# Shaping a nanobody against an archaeal VapC9 protein

The target is VapC9, an archaeal protein with a PIN-like domain, and the sequence used may cover just one domain of it. The site is a helical surface that mixes charged, polar and hydrophobic side chains.

Target sequence: MKKKKVILDTNFLLIPGQFKIDIFTQIENLVKEPIVLCIINKSIKELNQLAVVGKEKDRFAAKLALVLIRQKNLKTLNSFATKRSVDDIIVRKADNNTYVATQDKALRKRLREKKAKIIGMRQKKYLVII

The binder is a 121-residue nanobody (VHH), starting from this sequence: QVQLQESGGGLVQAGGSLRLSCAASGRLSSDYFMGWFRQAPGKEREFVAAIWSIDGKINYADSVKGRFTISRDNAKNTVYLQMNSLKPEDTAVYYCAAAEFVGYILEIRYWGQGTQVTVSS

The predicted pose of the binder on its target:
Amino acid sequence: MKKKKVILDTNFLLIPGQFKIDIFTQIENLVKEPIVLCIINKSIKELNQLAVVGKEKDRFAAKLALVLIRQKNLKTLNSFATKRSVDDIIVRKADNNTYVATQDKALRKRLREKKAKIIGMRQKKYLVII
Amino acid sequence: QVQLQESGGGLVQAGGSLRLSCAASGRLSSDYFMGWFRQAPGKEREFVAAIWSIDGKINYADSVKGRFTISRDNAKNTVYLQMNSLKPEDTAVYYCAAAEFVGYILEIRYWGQGTQVTVSS
């Protein structure tokens, strides 16, 4: 049985540190089929930068995200398009077999055109498929 | 081994400008950033500005956005910090820093000795 890709954007990975939410357990409960958790390689660079250049709260959230990427064995999706944004890379990789976890309204609109499913957070507490 | 040498600090009146330079000697990896941190008396060292080597992405602390500009001269392996509209609150020792990946994690590997910037009212 084919596994569905769940791509998390950079800011979604900050949620565990910012709001003390176990997004991985919630995604597993929310998506009732086999999944592979994924992140874009450029997002890892963004998290590393934020861990150094961010405000104290954001540095903590970014460092926790980097630990969780390793602990949860997120699959890194490589892109060599160094000038493209993470959002552009996500849209290019998305299809109808893809979930994307994001709070960004503009990215969500582009993803609907690709027929990808969207996971978002409500009330800073729980995740939903939109 | 990389050494970082800052220059350009000094005393300036509020509203004035200074330009800091940081020259790197030695070889950094292909994927790094260089930038500036500052430390005022009695405070922790804080981020000011950085520029990433591969895509030229730039970050600024909120307190300096619109007033400071970071740039890089690739031929000289040098970064600059143009500081305009200086305020007394910008008074600090400014440190050049270079960060490289150690495996998966980005770490600041090199620090300069620092250059004093003093902004008088």

Residues are numbered sequentially along each chain, so the nanobody positions do not follow an antibody numbering scheme. All structures and binding effects here are computed predictions, not measurements.

The model cannot place the starting design on the target with confidence. Each trial makes one or more substitutions in the incumbent, meaning the best design so far, and is judged against it.

## Trial 1: N59P

N59P, in CDR2, is predicted to improve binding by a large margin. With asparagine here there is no reliable complex to inspect, whereas the variant docks with its proline resting against the target's Q49.

Proline restricts the backbone and offers a compact nonpolar ring. It may therefore steady this end of CDR2 while giving the glutamine something to lie against, although one contact hardly explains so large a gain. The variant becomes the incumbent.

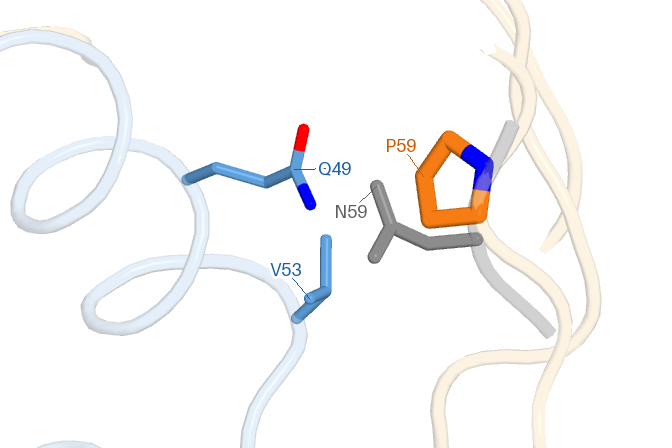
Close-up of N59P with target residues Q49 and V53, showing the old side chain in gray, the new one in orange and the target's residues in blue. Dashes in these pictures mark polar contacts in a single prediction; the text follows the consensus of the predictions, so the two can differ.

## Trial 2: I105L/I108R

With I105L/I108R, both in CDR3, the nanobody is far less likely to bind, by the model. In the incumbent, I105 lies against the target's L66 and I108 against its V52. The variant has no dependable docking arrangement.

Leucine preserves the hydrophobic character of position 105, while arginine brings a long, charged side chain to a spot facing valine. That makes I108R the more obvious suspect, but the trial does not separate the two. Both isoleucines stay.

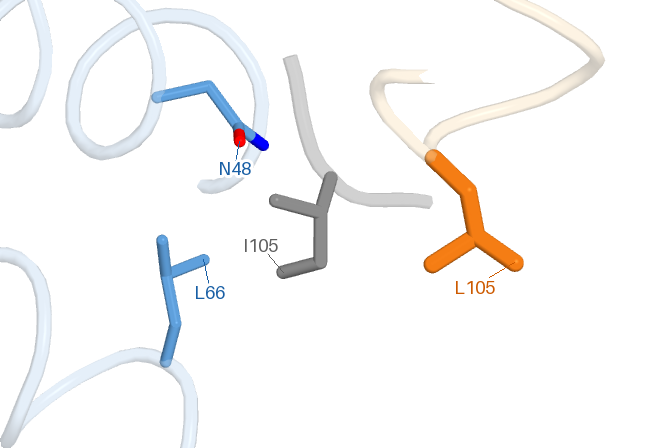
Close-up of I105L, with the variant laid onto the earlier design's pose beside target residues N48 and L66.

## Trial 3: I58T/F101W

The pair I58T/F101W gives a much poorer predicted binder. The nanobody's I58, in CDR2, has no consistent contact with the target, while F101, in CDR3, leans on the target's N48. After the change, the model no longer settles on a complex.

Threonine could disturb the support that I58 gives its own loop, or the larger tryptophan could fit badly beside N48. Either or both may be responsible, and neither is kept.

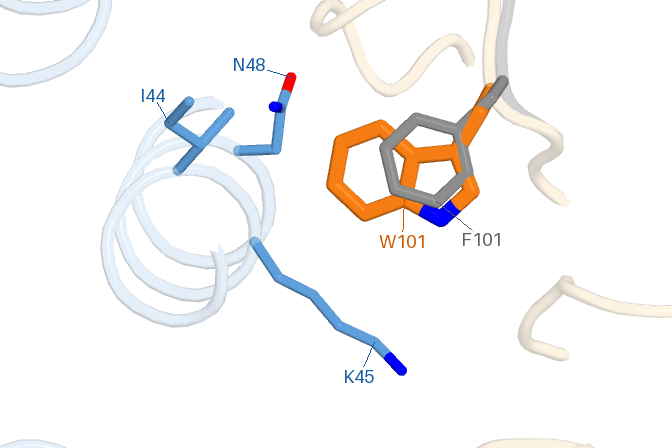
Close-up of F101W, with the variant laid onto the earlier design's pose beside target residues I44, K45 and N48.

## Trial 4: F101T/I105E

F101T/I105E is predicted to diminish binding sharply. The incumbent uses these two CDR3 positions to cover the target's N48 and L66, respectively, and the variant cannot be positioned reliably.

Threonine offers much less surface than a phenyl ring, and glutamate puts a charge where a hydrocarbon met leucine. Both are plausible costs, though their shares are unknown. The incumbent stands.

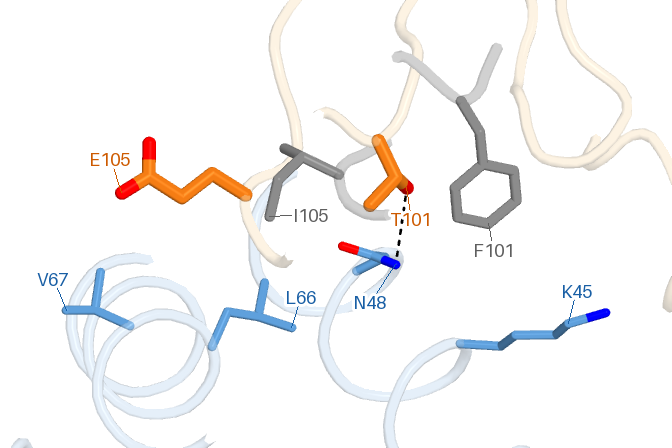
Close-up of F101T/I105E with target residues K45, N48, L66 and V67.

## Trial 5: F101W

Under F101W alone, the modelled interface deteriorates severely. Phenylalanine sits against the target's N48, but with tryptophan the whole binding arrangement becomes uncertain.

This substitution could thus account for trial 3 without any help from I58T. Keeping an aromatic ring is not sufficient in this incumbent, perhaps because the surrounding loops cannot accommodate the wider indole. F101 is retained.

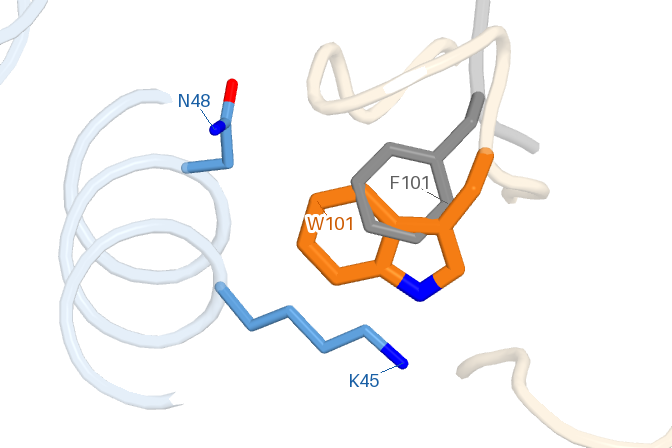
Close-up of F101W with target residues K45 and N48.

## Trial 6: D31S

D31S, in CDR1, is predicted to impair binding. The aspartate forms a salt bridge with the target's K45, and the shorter, neutral serine finds no lasting partner.

Other contacts shift too. The nanobody's W52 trades its hydrogen bond to the target's Q49 for simple packing, F101 leaves the target's N48, and Y104 loses a backbone hydrogen bond to that same asparagine. A new contact between the nanobody's F33 and the target's V52 does not make up for this. The charge pair seems to help align the loops in this design, and D31 stays.

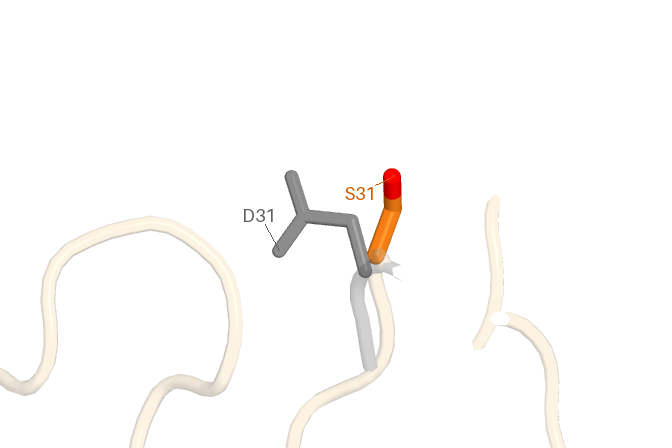
Close-up of D31S, with the old binder laid onto the new pose and no target residue near enough to be drawn.

## Trial 7: Y104H

Y104H, in CDR3, makes binding much less likely, according to the model. The tyrosine is well connected: it lies against the target's I44, L66 and R70, hydrogen bonds to the backbone of L66, and uses its own backbone to bond with N48. With histidine, no trustworthy complex emerges.

The smaller, more polar ring probably cannot cover a patch made of two aliphatic side chains and the long stem of an arginine. The substitution is discarded.

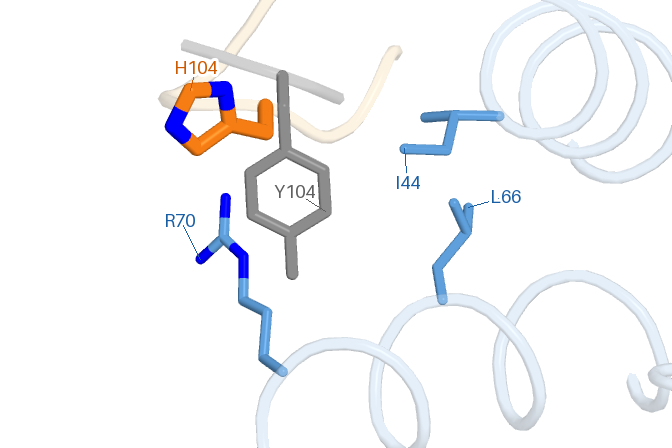
Close-up of Y104H with target residues I44, L66 and R70.

## Trial 8: W52D

The CDR2 substitution W52D is predicted to impair binding heavily. Tryptophan does two jobs here, resting against the target's K45 and hydrogen bonding to its Q49. The aspartate variant leaves the model unsure where the nanobody belongs.

An acid near a lysine looks reasonable on paper, but much of a lysine side chain is hydrocarbon. Aspartate presumably cannot replace the broad surface that indole offers it, and it lacks the ring's hydrogen bond donor. W52 remains.

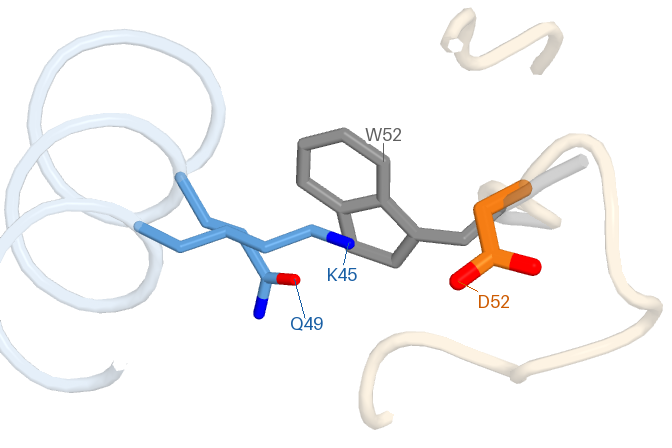
Close-up of W52D, with the variant laid onto the earlier design's pose beside target residues K45 and Q49.

## Trial 9: Y104W/I108V

Y104W/I108V, a pair in CDR3, yields a better predicted binder. W104 keeps the backbone hydrogen bond to the target's N48 and still covers L66 and R70, but gives up tyrosine's contact with I44 and its bond to the L66 backbone. V108 only grazes the target's V52, which isoleucine met more fully, and the nanobody's F33 loses contact with the target's Q49.

These losses do not explain the gain. A large aromatic face may suit the L66 and R70 patch, which would fit the histidine result, but the credit cannot be divided between the substitutions. Both enter the incumbent.

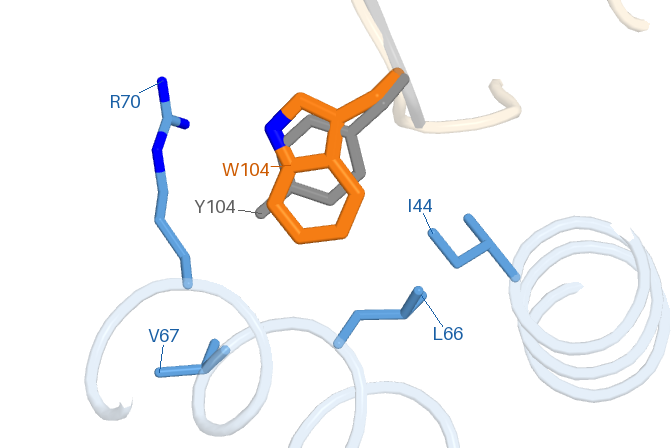
Close-up of Y104W with target residues I44, L66, V67 and R70.

## Trial 10: F101I

The modelled interface deteriorates with F101I. Phenylalanine's contact with the target's N48 disappears, and isoleucine establishes no regular contact in its place.

Hydrophobicity alone is apparently not enough at this position. A flat ring may reach and cover the asparagine in a way that a shorter, branched side chain cannot. The incumbent keeps F101.

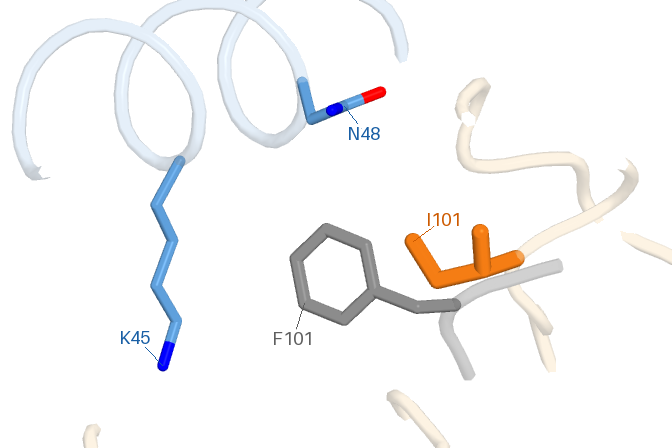
Close-up of F101I with target residues K45 and N48.

## Trial 11: F33L

F33L, in CDR1, is predicted to boost binding. Phenylalanine lies against the target's V52 and V53, whereas leucine merely brushes V53. Meanwhile, the nanobody's P59 gains a contact with V53.

One reading is that trimming the ring lets CDR2 settle closer to the helix, while leucine still fills enough space between the loops. A residue can evidently touch the target less and yet serve the modelled complex better. L33 is carried forward.

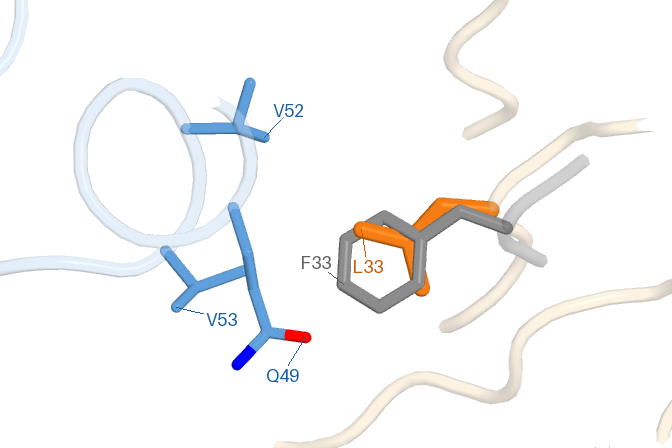
Close-up of F33L with target residues Q49, V52 and V53.

## Trial 12: P59H/I105L

With P59H/I105L, the design is less likely to bind, by the model. Histidine stays against the target's Q49 and adds a hydrogen bond to it, but loses proline's contact with V53. In CDR3, leucine meets the target's L66 just as isoleucine does.

The visible change is at position 59, suggesting that the new bond is a poor trade for proline's packing and rigidity. A subtler cost from I105L cannot be excluded. Neither is adopted.

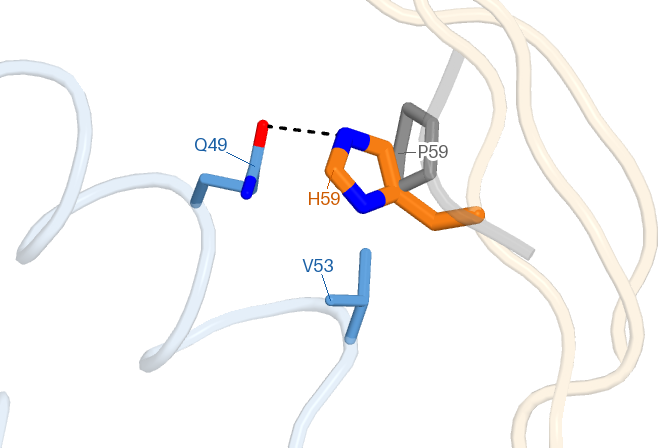
Close-up of P59H with target residues Q49 and V53.

## Trial 13: L33V

L33V produces a far poorer predicted binder. Leucine has only a glancing contact with the target's V53, yet with valine the model loses confidence in the entire complex.

So light a contact does not explain the drop. Position 33 may help support the neighbouring loops, with valine too short or branched too near the backbone for that role. Of the three side chains tried, the intermediate leucine fares best, and it stays.

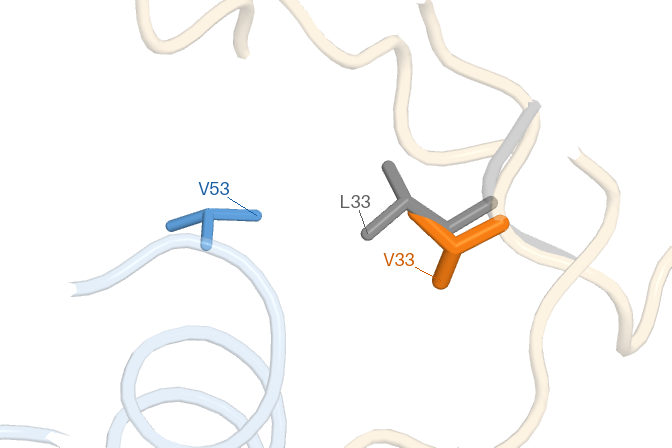
Close-up of L33V, with the variant laid onto the earlier design's pose beside target residue V53.

## Trial 14: P59M/L106I

P59M/L106I is predicted to diminish binding greatly. Methionine keeps the contact with the target's Q49 but not with V53. In CDR3, I106 preserves leucine's packing and backbone hydrogen bond at the target's N48, but no longer reaches V52.

Elsewhere, the nanobody's L33 picks up the target's V52, its W52 comes to rest against Q49, and its K57 moves away from the like-charged K42. None of this compensates. Losing hold of the valine pair at both edited positions may be the cost, though neither substitution is isolated. The incumbent is unchanged.

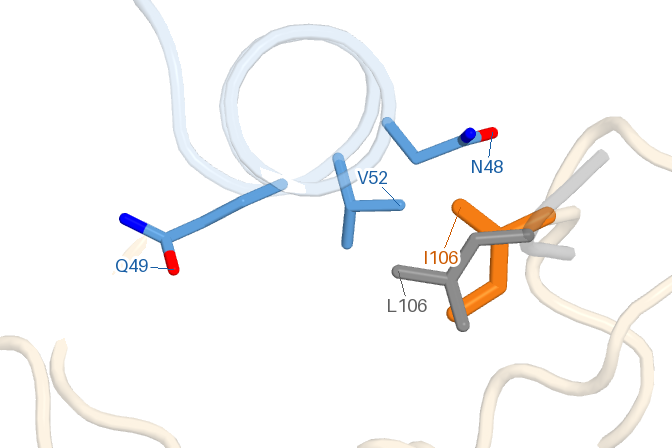
Close-up of L106I with target residues N48, Q49 and V52.

## Trial 15: F101W

On the present incumbent, F101W leaves predicted binding about the same. Tryptophan maintains the contact with the target's N48 and extends to K45, while the nanobody's D31 loses its salt bridge to that lysine. The gain and loss may roughly cancel.

Since trial 5, the design has acquired F33L/Y104W/I108V, and the same substitution now has a very different effect. Tolerance for a larger ring therefore depends on the rest of the binder. With no advantage to tryptophan, F101 stays.

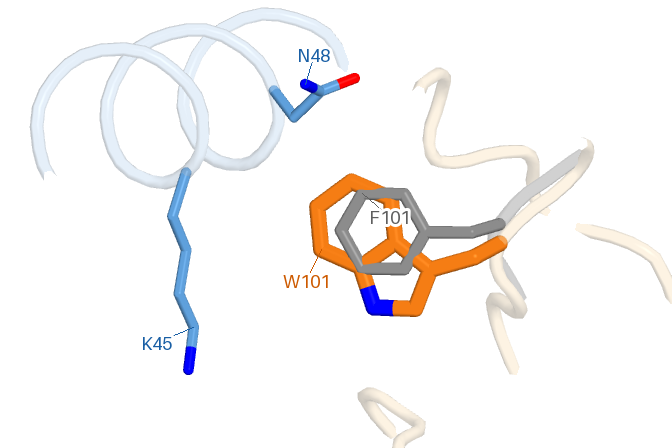
Close-up of F101W with target residues K45 and N48.

## Trial 16: K57S

K57S, in CDR2, makes no appreciable difference to the modelled interface. The lysine sits near the target's K42, another positive charge, and serine removes that pairing without forming a stable contact of its own.

The repulsion is probably weak, since flexible lysines can turn apart and be screened by water. The incumbent keeps K57.

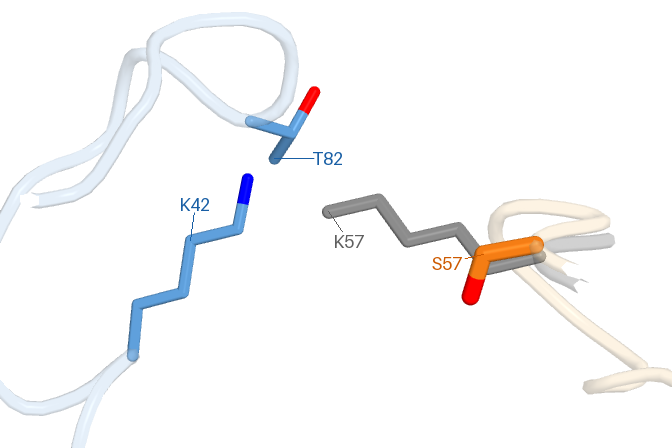
Close-up of K57S with target residues K42 and T82.

## The resulting design

The best design overall comes from trial 11 and carries F33L/N59P/Y104W/I108V. It is a far better predicted binder than the start, and the model is confident in its interface.

Final sequence: QVQLQESGGGLVQAGGSLRLSCAASGRLSSDYLMGWFRQAPGKEREFVAAIWSIDGKIPYADSVKGRFTISRDNAKNTVYLQMNSLKPEDTAVYYCAAAEFVGWILEVRYWGQGTQVTVSS

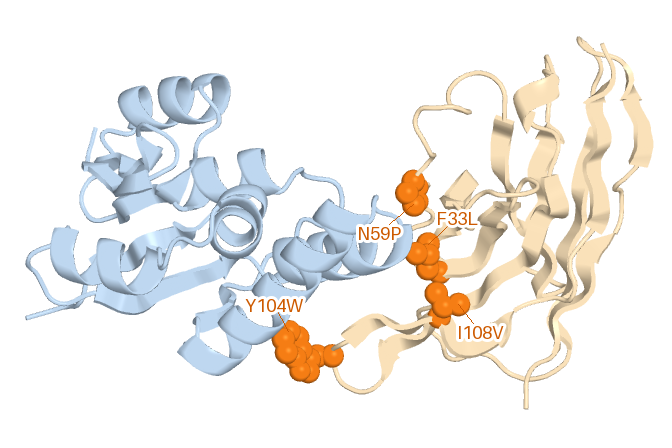
The whole final complex, with the target in pale blue, the binder in pale orange and the side chains that differ from the start as orange spheres.

## What this target wants from a binder

The predictions favor a hydrophobic CDR3 anchored at the target's N48, which receives backbone hydrogen bonds from the nanobody's W104 and L106. Position 104 suits a large aromatic over the target's L66 and R70, position 105 an aliphatic side chain against L66, and position 106 a leucine that reaches V52. At 101, phenylalanine is the dependable partner for N48, with tryptophan tolerated only in the later background.

Around the target's K45, the model favors acidic and aromatic partners together. The nanobody's D31 and D55 form salt bridges, while its W52 covers the lysine and bonds to Q49. Proline at 59 suits the target's Q49 and V53, and leucine is the preferred size at 33. The framework's F47 also meets V53, though it is untested, as is D55.

The changes to avoid are shrinking the side chains at 52, 101 or 104, going down to valine at 33, and removing the charge at 31. Replacing P59 or putting charges at 105 or 108 also looks unfavorable, although that evidence comes from paired substitutions. Like-charge neighbours need not be a priority: removing the one at K57 brings no predicted benefit, and the framework's E44 remains near the target's E56 in the final complex.